# Mutations in a nanobody against a Nonlabens spongiae antioxidant-domain protein

The starting nanobody covers a mixed surface of loops, strands and the edge of a helix, where charged side chains lie beside exposed backbone and a few hydrophobic groups. This surface belongs to an alkyl hydroperoxide reductase subunit C/thiol-specific antioxidant domain-containing protein from Nonlabens spongiae. All structures and binding effects described here are inferred by computation, and none is measured.

Target sequence: MFFFNINKFEELRAEIEAKDKIILTAETFSLTRLDGEEVSVNLHKRDTLLLNFWATWCKPCIEEMLVDDQTSKSKYYISLESLETIKGFMRKHPNINVDTYRLDSIELPFEPKKIPFYPYHLKIYDGKIVK

Starting nanobody: QVQLVESGGGLVQSGDSLRLSCTASGRGLYFYHMGWYRQAPGKRRELVADIRRNGGTTYADSVKGRFTISRDNTKDTVYLQMNSLKPEDTAVYYCNAHYSPGDVEYWGKGTQVTVSS

Computed backbone of the complex, before any changes:
Amino acid sequence: MFFFNINKFEELRAEIEAKDKIILTAETFSLTRLDGEEVSVNLHKRDTLLLNFWATWCKPCIEEMLVDDQTSKSKYYISLESLETIKGFMRKHPNINVDTYRLDSIELPFEPKKIPFYPYHLKIYDGKIVK
Amino acid sequence: QVQLVESGGGLVQSGDSLRLSCTASGRGLYFYHMGWYRQAPGKRRELVADIRRNGGTTYADSVKGRFTISRDNTKDTVYLQMNSLKPEDTAVYYCNAHYSPGDVEYWGKGTQVTVSS
């Protein structure tokens, strides 16, 4: 007789459905570097773009960042936290080598304007969410 | 927005040591990758040493084992310890800061190092 954990199944299904409901709404959007400079990101490039959303309270996010040596120019680590929160965190964690950016939630290039779960990886090619 | 000022250059004899410093003003350095480059007369500017935010380093083959790059984020300063100097190390040495790998963003004005035989 199989025992099946309904609560765990419902949680996994909810995560899959939330991911499938993301709709890109912009061709470009702006990220803020920790030094205050703005960077424009083009979602319609014919090159794979990876948006990795993280937060300073997200231990699995931080574990990903620690092992990434970040040689890719089309990968962005993005936090929706205040610039001061992100800067304070990165100052205390010099062993994290990835570059990171701030984005205000209202400026997310998709609807709904929230991150469905953390860590959240969004892969985009030529204006389309892939995988 | 960031000004980088190099110091510590000078005239020395072959076999001597020098320590270069690069101090930033305007912004803290802790989120930048830093480097030292050099340019001898009539030659292209070349990488000498690079230090990433996490402390990882890269050296040109010609300086490995003789030069050491380090950083002190509390003083917004990057150092280049140059030991066993040779006449071919004669150049203007430039400090550099960049946010992403491969980008060139901020340069110092350079400090002259001259090594006589």

Each chain is numbered sequentially, without an antibody numbering scheme. Target residues are labelled as such, and all others belong to the nanobody. Each mutant is built from the best design so far and compared with it.

(1) Tyr99Trp enlarges a CDR3 side chain that packs against target Arg33, Leu34, Asp99 and Tyr101 and hydrogen bonds to the backbone of target Leu34 and Thr100. Predicted affinity falls, and the mutation is dropped. No reliable pose emerges, but the indole may fit this site poorly, and it lacks the hydroxyl with which tyrosine can reach backbone groups.

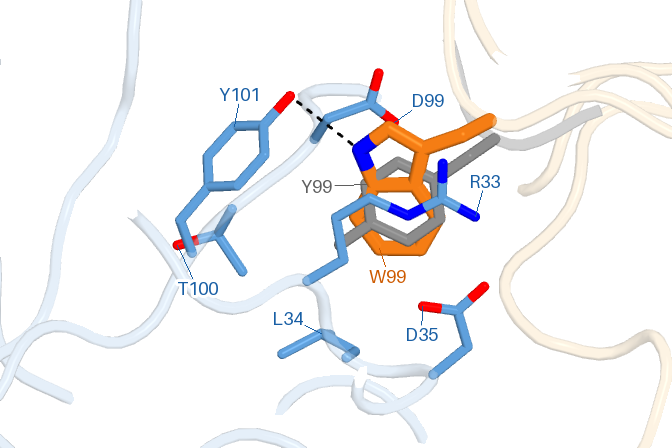
Tyr99Trp near target Arg33, Leu34, Asp99 and Tyr101, with the old side chain in gray, the new one in orange and target residues in blue. Only one of the repeated predictions is pictured each time, with dashes for its possible hydrogen bonds; the description keeps to bonds found in a majority of the models.

(2) Tyr30Phe removes the hydroxyl from a CDR1 ring resting on target Arg91, while Tyr99Val shortens the side chain reaching target Leu34 and Thr100. The pair is computed to be unfavorable, so the starting design stays. The docking is uncertain. Valine probably cannot span the same distance, though the two effects cannot be separated.

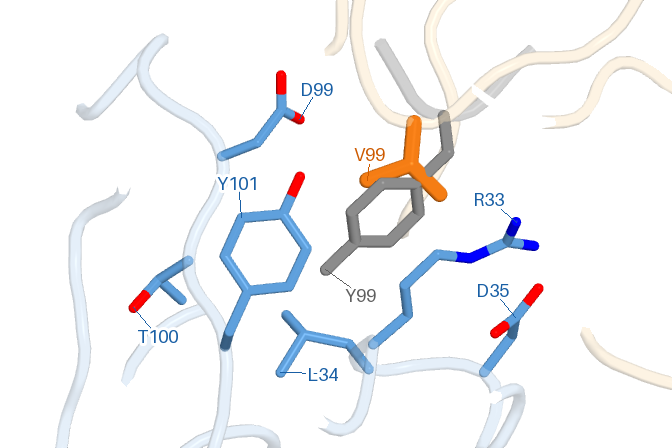
Tyr99Val beside target Arg33, Leu34, Asp99 and Tyr101.

(3) Pro101Val and Gly102Asp alter neighboring CDR3 residues. The proline only grazes target Lys73 and Asp99, and the glycine has no stable contact. Predicted affinity rises sharply, and both mutations are carried forward. Val101 packs against target Gln70, Lys73 and Tyr76, and its backbone hydrogen bonds to target Asp99, plausibly through the amide NH that proline lacks. Asp102 lies against target Val39, forms a salt bridge with target Arg33 and hydrogen bonds to target Tyr101. His33 and the Ser100 backbone also gain hydrogen bonds to target Asp99, and Val104 settles against target Arg33. The loop appears better seated overall, although neither mutation is tested alone.

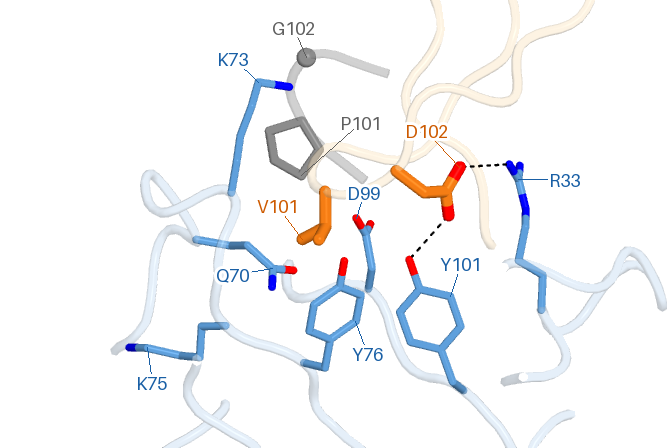
Pro101Val and Gly102Asp near target Arg33, Gln70, Lys73, Tyr76, Asp99 and Tyr101, with the old binder laid onto the new pose.

(4) Tyr99Thr replaces the ring that now packs against target Arg33, Asp99 and Tyr101 and still bonds to the target backbone. The mutant is a much poorer predicted binder and is discarded. Thr99 merely brushes target Asp99. Ser100 gains contact with target Gln70, but hydrogen bonds are lost between His33 and target Asp99 and between Val104 and target Arg33. Threonine seems too short to replace the tyrosine's contacts, and nothing here makes up for them.

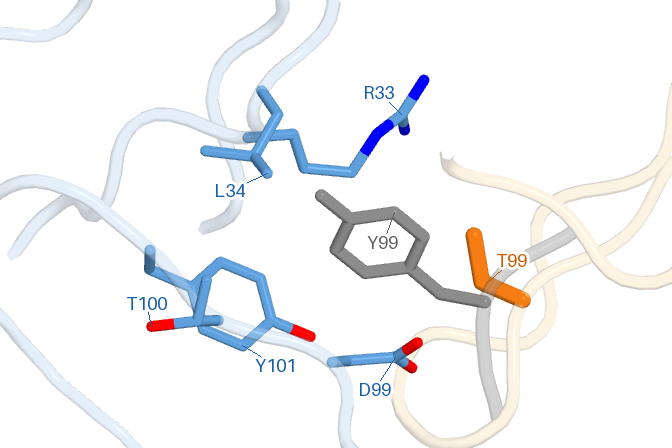
Tyr99Thr with target Arg33, Leu34, Asp99, Thr100 and Tyr101.

(5) His33Tyr, Arg52Glu and Asp102Asn change one residue in each CDR. His33 touches target Asn97 and hydrogen bonds to target Asp99, Arg52 lightly contacts target Asn97, and Asp102 pairs with target Arg33. Together they are expected to reduce affinity greatly, and none is kept. The complex cannot be modelled with confidence. Neutralizing Asp102 would remove its salt bridge, while Glu52 could bring negative charge toward target Asp99.

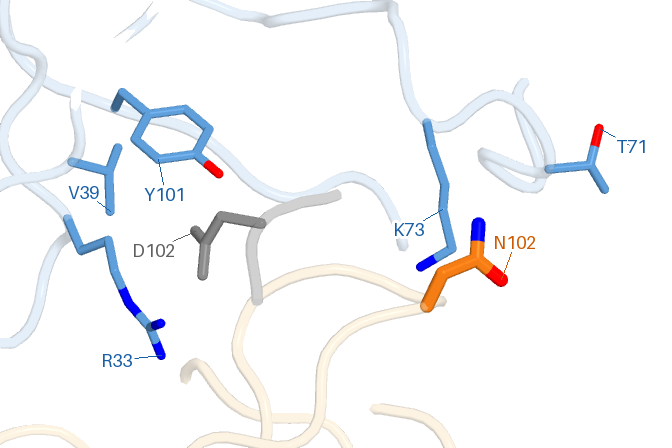
Asp102Asn near target Arg33, Val39 and Tyr101, with the mutant laid onto the earlier design's pose.

(6) His33Pro removes a hydrogen bond partner of target Asp99. It comes with Ser100Asn, where the backbone bonds to target Lys73 and Asp99, and Val104Trp, at a residue that packs on and bonds to target Arg33. Predicted affinity falls steeply, and the set is rejected. No dependable pose is found. Proline may distort the end of CDR1, and the larger side chains may crowd CDR3.

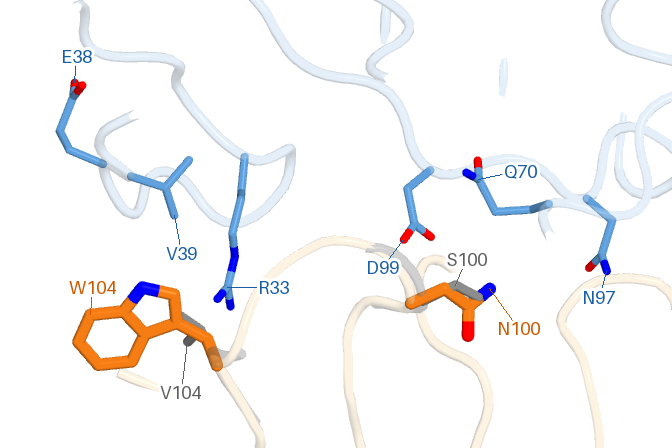
Ser100Asn and Val104Trp near target Arg33, Val39, Gln70 and Asp99.

(7) Tyr30Arg replaces a ring lying on target Met90 and Arg91, and Tyr99Leu replaces the one between target Arg33, Asp99 and Tyr101. This combination is computed to be strongly unfavorable and is not retained. Its binding mode is unresolved. Arg30 would face a positively charged helix, and leucine offers no side-chain hydrogen bond, so either could contribute.

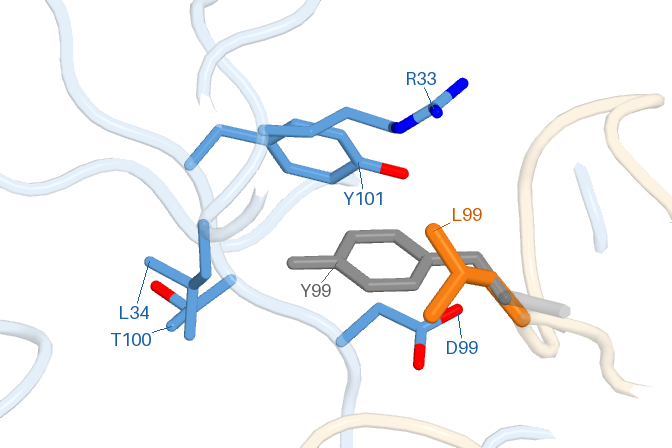
Tyr99Leu among target Arg33, Leu34, Asp99 and Tyr101.

(8) Arg27Lys and Tyr32Arg in CDR1, with Tyr106His in CDR3, all affect contacts with target Asp35. Arg27 hydrogen bonds to its backbone, and both tyrosines also hydrogen bond to this residue. The result is a far poorer predicted binder, leaving the best design so far unchanged. No convincing pose is obtained. Positive charge might seem suited to an aspartate, but the original side chains may supply a geometry that the replacements cannot.

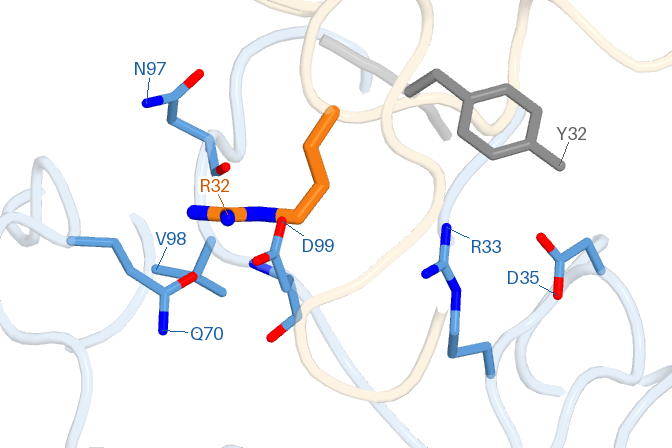
Tyr32Arg near target Arg33, Asp35 and Asp99, with the mutant laid onto the earlier design's pose.

(9) Tyr30Phe, at the contact with target Met90 and Arg91, is combined with Arg53Lys and Tyr99Glu. Arg53 in CDR2 hydrogen bonds to the backbone of target Met90, His93 and Ile96, and Tyr99 packs against target Asp99. A large fall in predicted affinity follows, and the mutations are dropped. The placement is unreliable, but lysine probably cannot bridge backbone carbonyls as a guanidinium group does, and Glu99 may be repelled by target Asp99.

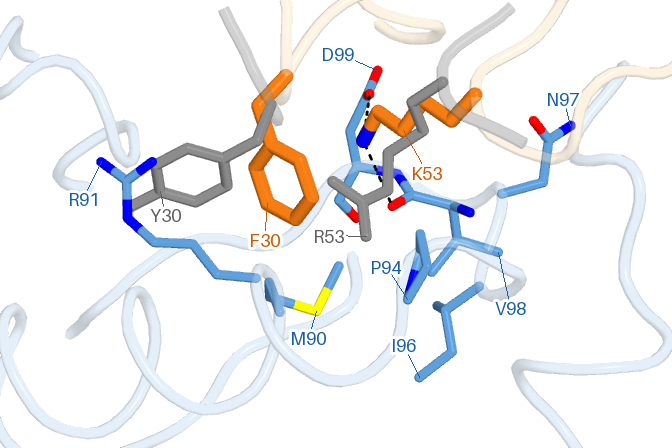
Arg53Lys and Tyr30Phe near target Met90, Arg91, Pro94 and Ile96.

(10) Tyr30Glu, Tyr32His and Asp102Gln replace residues that contact target Arg91, Asp35 and Arg33, respectively. They are expected to reduce affinity substantially and are not adopted. The nanobody shifts on the target. Glu30 forms a salt bridge with target Arg91, and His32 hydrogen bonds to target Arg33 instead of target Asp35. Gln102 leaves target Arg33 for target Lys73 and Tyr76, while Arg53 and Asn54 lose hydrogen bonds to target Ile96 and Asn97. The new salt bridge apparently does not repay these losses.

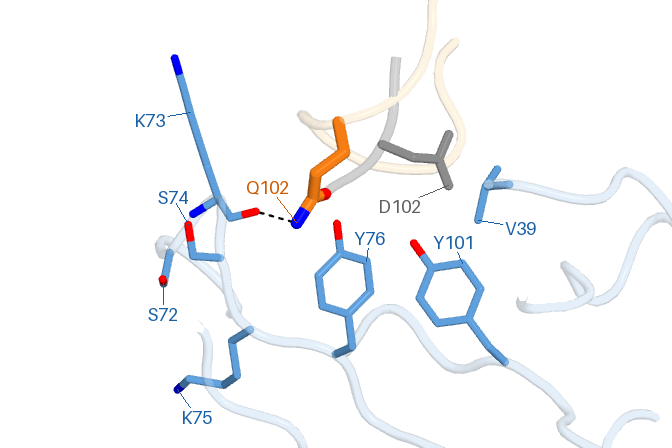
Asp102Gln with target Val39, Lys73, Tyr76 and Tyr101.

(11) Arg27Asn, Tyr30Phe and Tyr99Pro change residues touching target Asp35, the target helix at Met90 and Arg91, and the site beside target Tyr101, respectively. Predicted affinity falls, and the best design so far stands. Phe30 still packs against the helix, but Asn27 only skims it and Pro99 scarcely reaches target Asp99. Despite new hydrogen bonds from Gln1 and Ser100, His33 loses its bond to target Asp99, and Val101 and Asp102 lose some packing. Positions 27 and 99 therefore seem likelier causes than position 30.

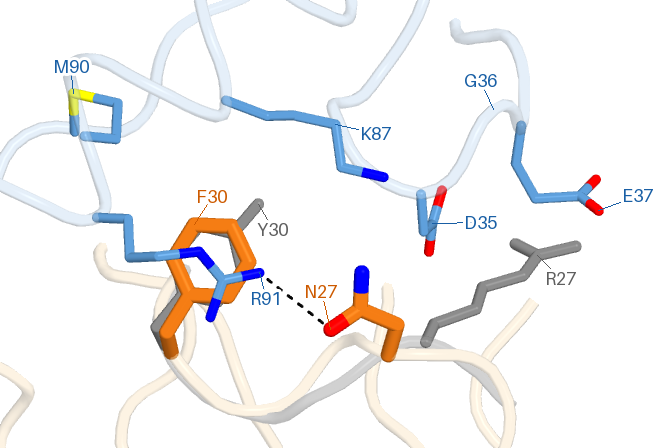
Tyr30Phe and Arg27Asn near target Asp35, Lys87, Met90 and Arg91.

(12) Phe31Val trims a CDR1 side chain that packs against target Leu34 and Asp35. This mutant is a better predicted binder and becomes the best design so far. Val31 keeps only the contact with target Leu34, so the contacts do not explain the gain. A compact hydrophobic group may simply fit more easily beside the aspartate.

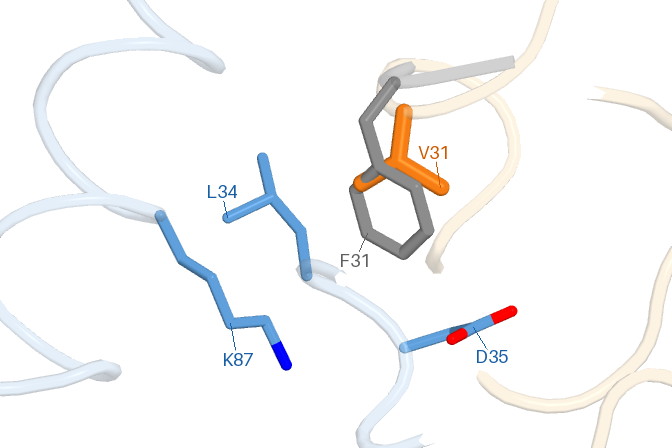
Phe31Val beside target Leu34, Asp35 and Lys87.

(13) Tyr32Pro removes the side chain that packs on and hydrogen bonds to target Asp35. Asn54Asp adds charge to a CDR2 residue that rests on target Asn95 and Asn97 and bonds to the latter through its backbone. The pair is computed to be highly unfavorable and is set aside. No trustworthy pose results. Proline cannot reproduce the tyrosine's hydrogen bond, and the neutral asparagines offer Asp54 no countercharge.

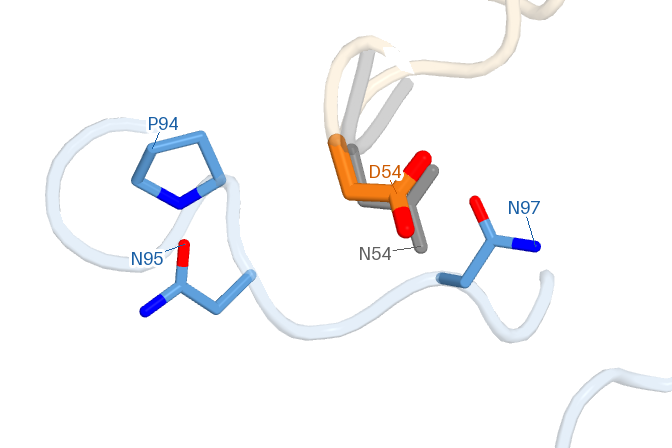
Asn54Asp near target Pro94, Asn95 and Asn97, with the mutant laid onto the earlier design's pose.

(14) Gly28Asp in CDR1 and Gly56Arg in CDR2 add side chains where there is no persistent contact. Tyr99Asn accompanies them, replacing the ring against target Arg33, Asp99 and Tyr101. The set is expected to enhance affinity, and all of it is carried forward. Asp28 forms a salt bridge with target Lys87, and Arg56 forms another with target Asp69, while Asn99 touches only target Asp99. The Arg27 backbone now bonds to target Arg91, and Tyr30 to the backbone of target Lys87, although Asn54 and Val104 lose backbone hydrogen bonds. The new charge pairs may outweigh the lost tyrosine contacts, so the result does not show that asparagine itself helps.

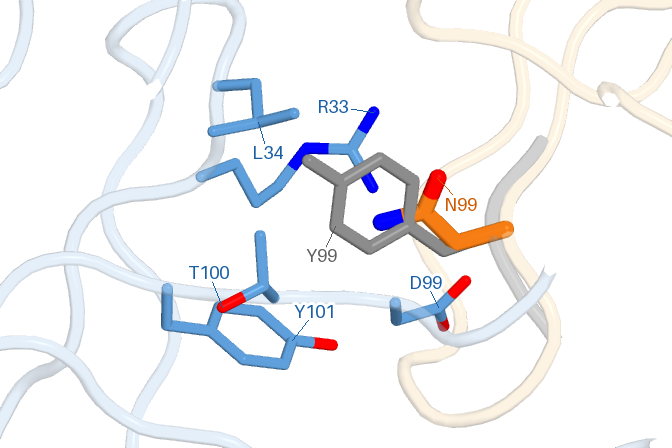
Tyr99Asn with target Arg33, Leu34, Asp99, Thr100 and Tyr101.

(15) Arg27Tyr changes the residue whose backbone bonds to target Arg91. Ser100Gly removes a side chain beside target Gln70, and Asp102Ser removes the carboxylate paired with target Arg33, which also lies near the like charge of target Asp99. Predicted affinity falls markedly, and the mutant is discarded. Its pose is uncertain. Losing the salt bridge and loosening CDR3 with glycine could outweigh any relief of repulsion.

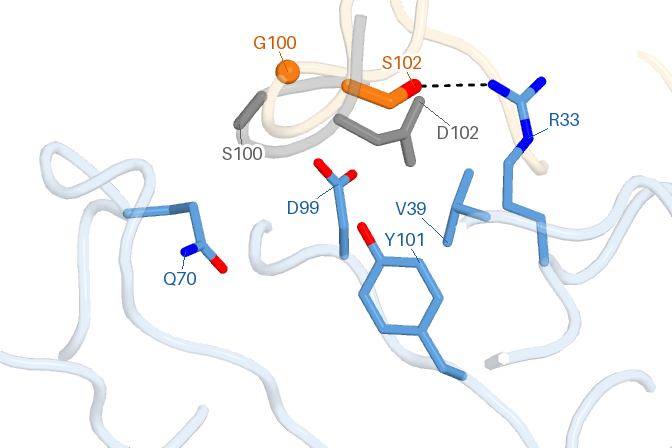
Asp102Ser and Ser100Gly near target Arg33, Val39, Gln70, Asp99 and Tyr101.

Mutant 14 is the best design overall, a far better predicted binder than the start, with a confidently modelled interface. It carries Gly28Asp, Phe31Val, Gly56Arg, Tyr99Asn, Pro101Val and Gly102Asp.

Final nanobody: QVQLVESGGGLVQSGDSLRLSCTASGRDLYVYHMGWYRQAPGKRRELVADIRRNGRTTYADSVKGRFTISRDNTKDTVYLQMNSLKPEDTAVYYCNAHNSVDDVEYWGKGTQVTVSS

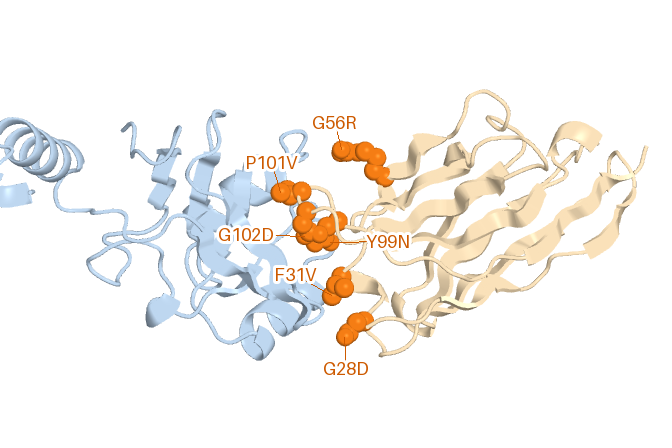
The whole final complex, with the target in pale blue, the binder in pale orange and side chains that differ from the start as orange spheres.

The predictions favor a CDR3 that presents its backbone to target Asp99, with a small Ser100, a compact hydrophobic Val101 against target Tyr76, and an acidic Asp102 facing target Arg33. In CDR1 they favor a small hydrophobic residue at 31 against target Leu34 and an aromatic ring at 30 on target Met90 and Arg91. The best design also keeps Tyr32 and Tyr106 on target Asp35, and Arg53 and a neutral Asn54 on the loop from target His93 to Asn97. At the edges it matches charges, with Asp28 facing target Lys87 and Arg56 facing target Asp69.

The predictions argue against neutralizing Asp102, replacing Tyr32 or Arg53, and placing proline at 32 or 33, although each is tested only alongside other mutations. Tyr99 is best left alone unless other contacts are gained, since tryptophan and threonine each lower predicted affinity and its only favorable replacement comes with new salt bridges elsewhere.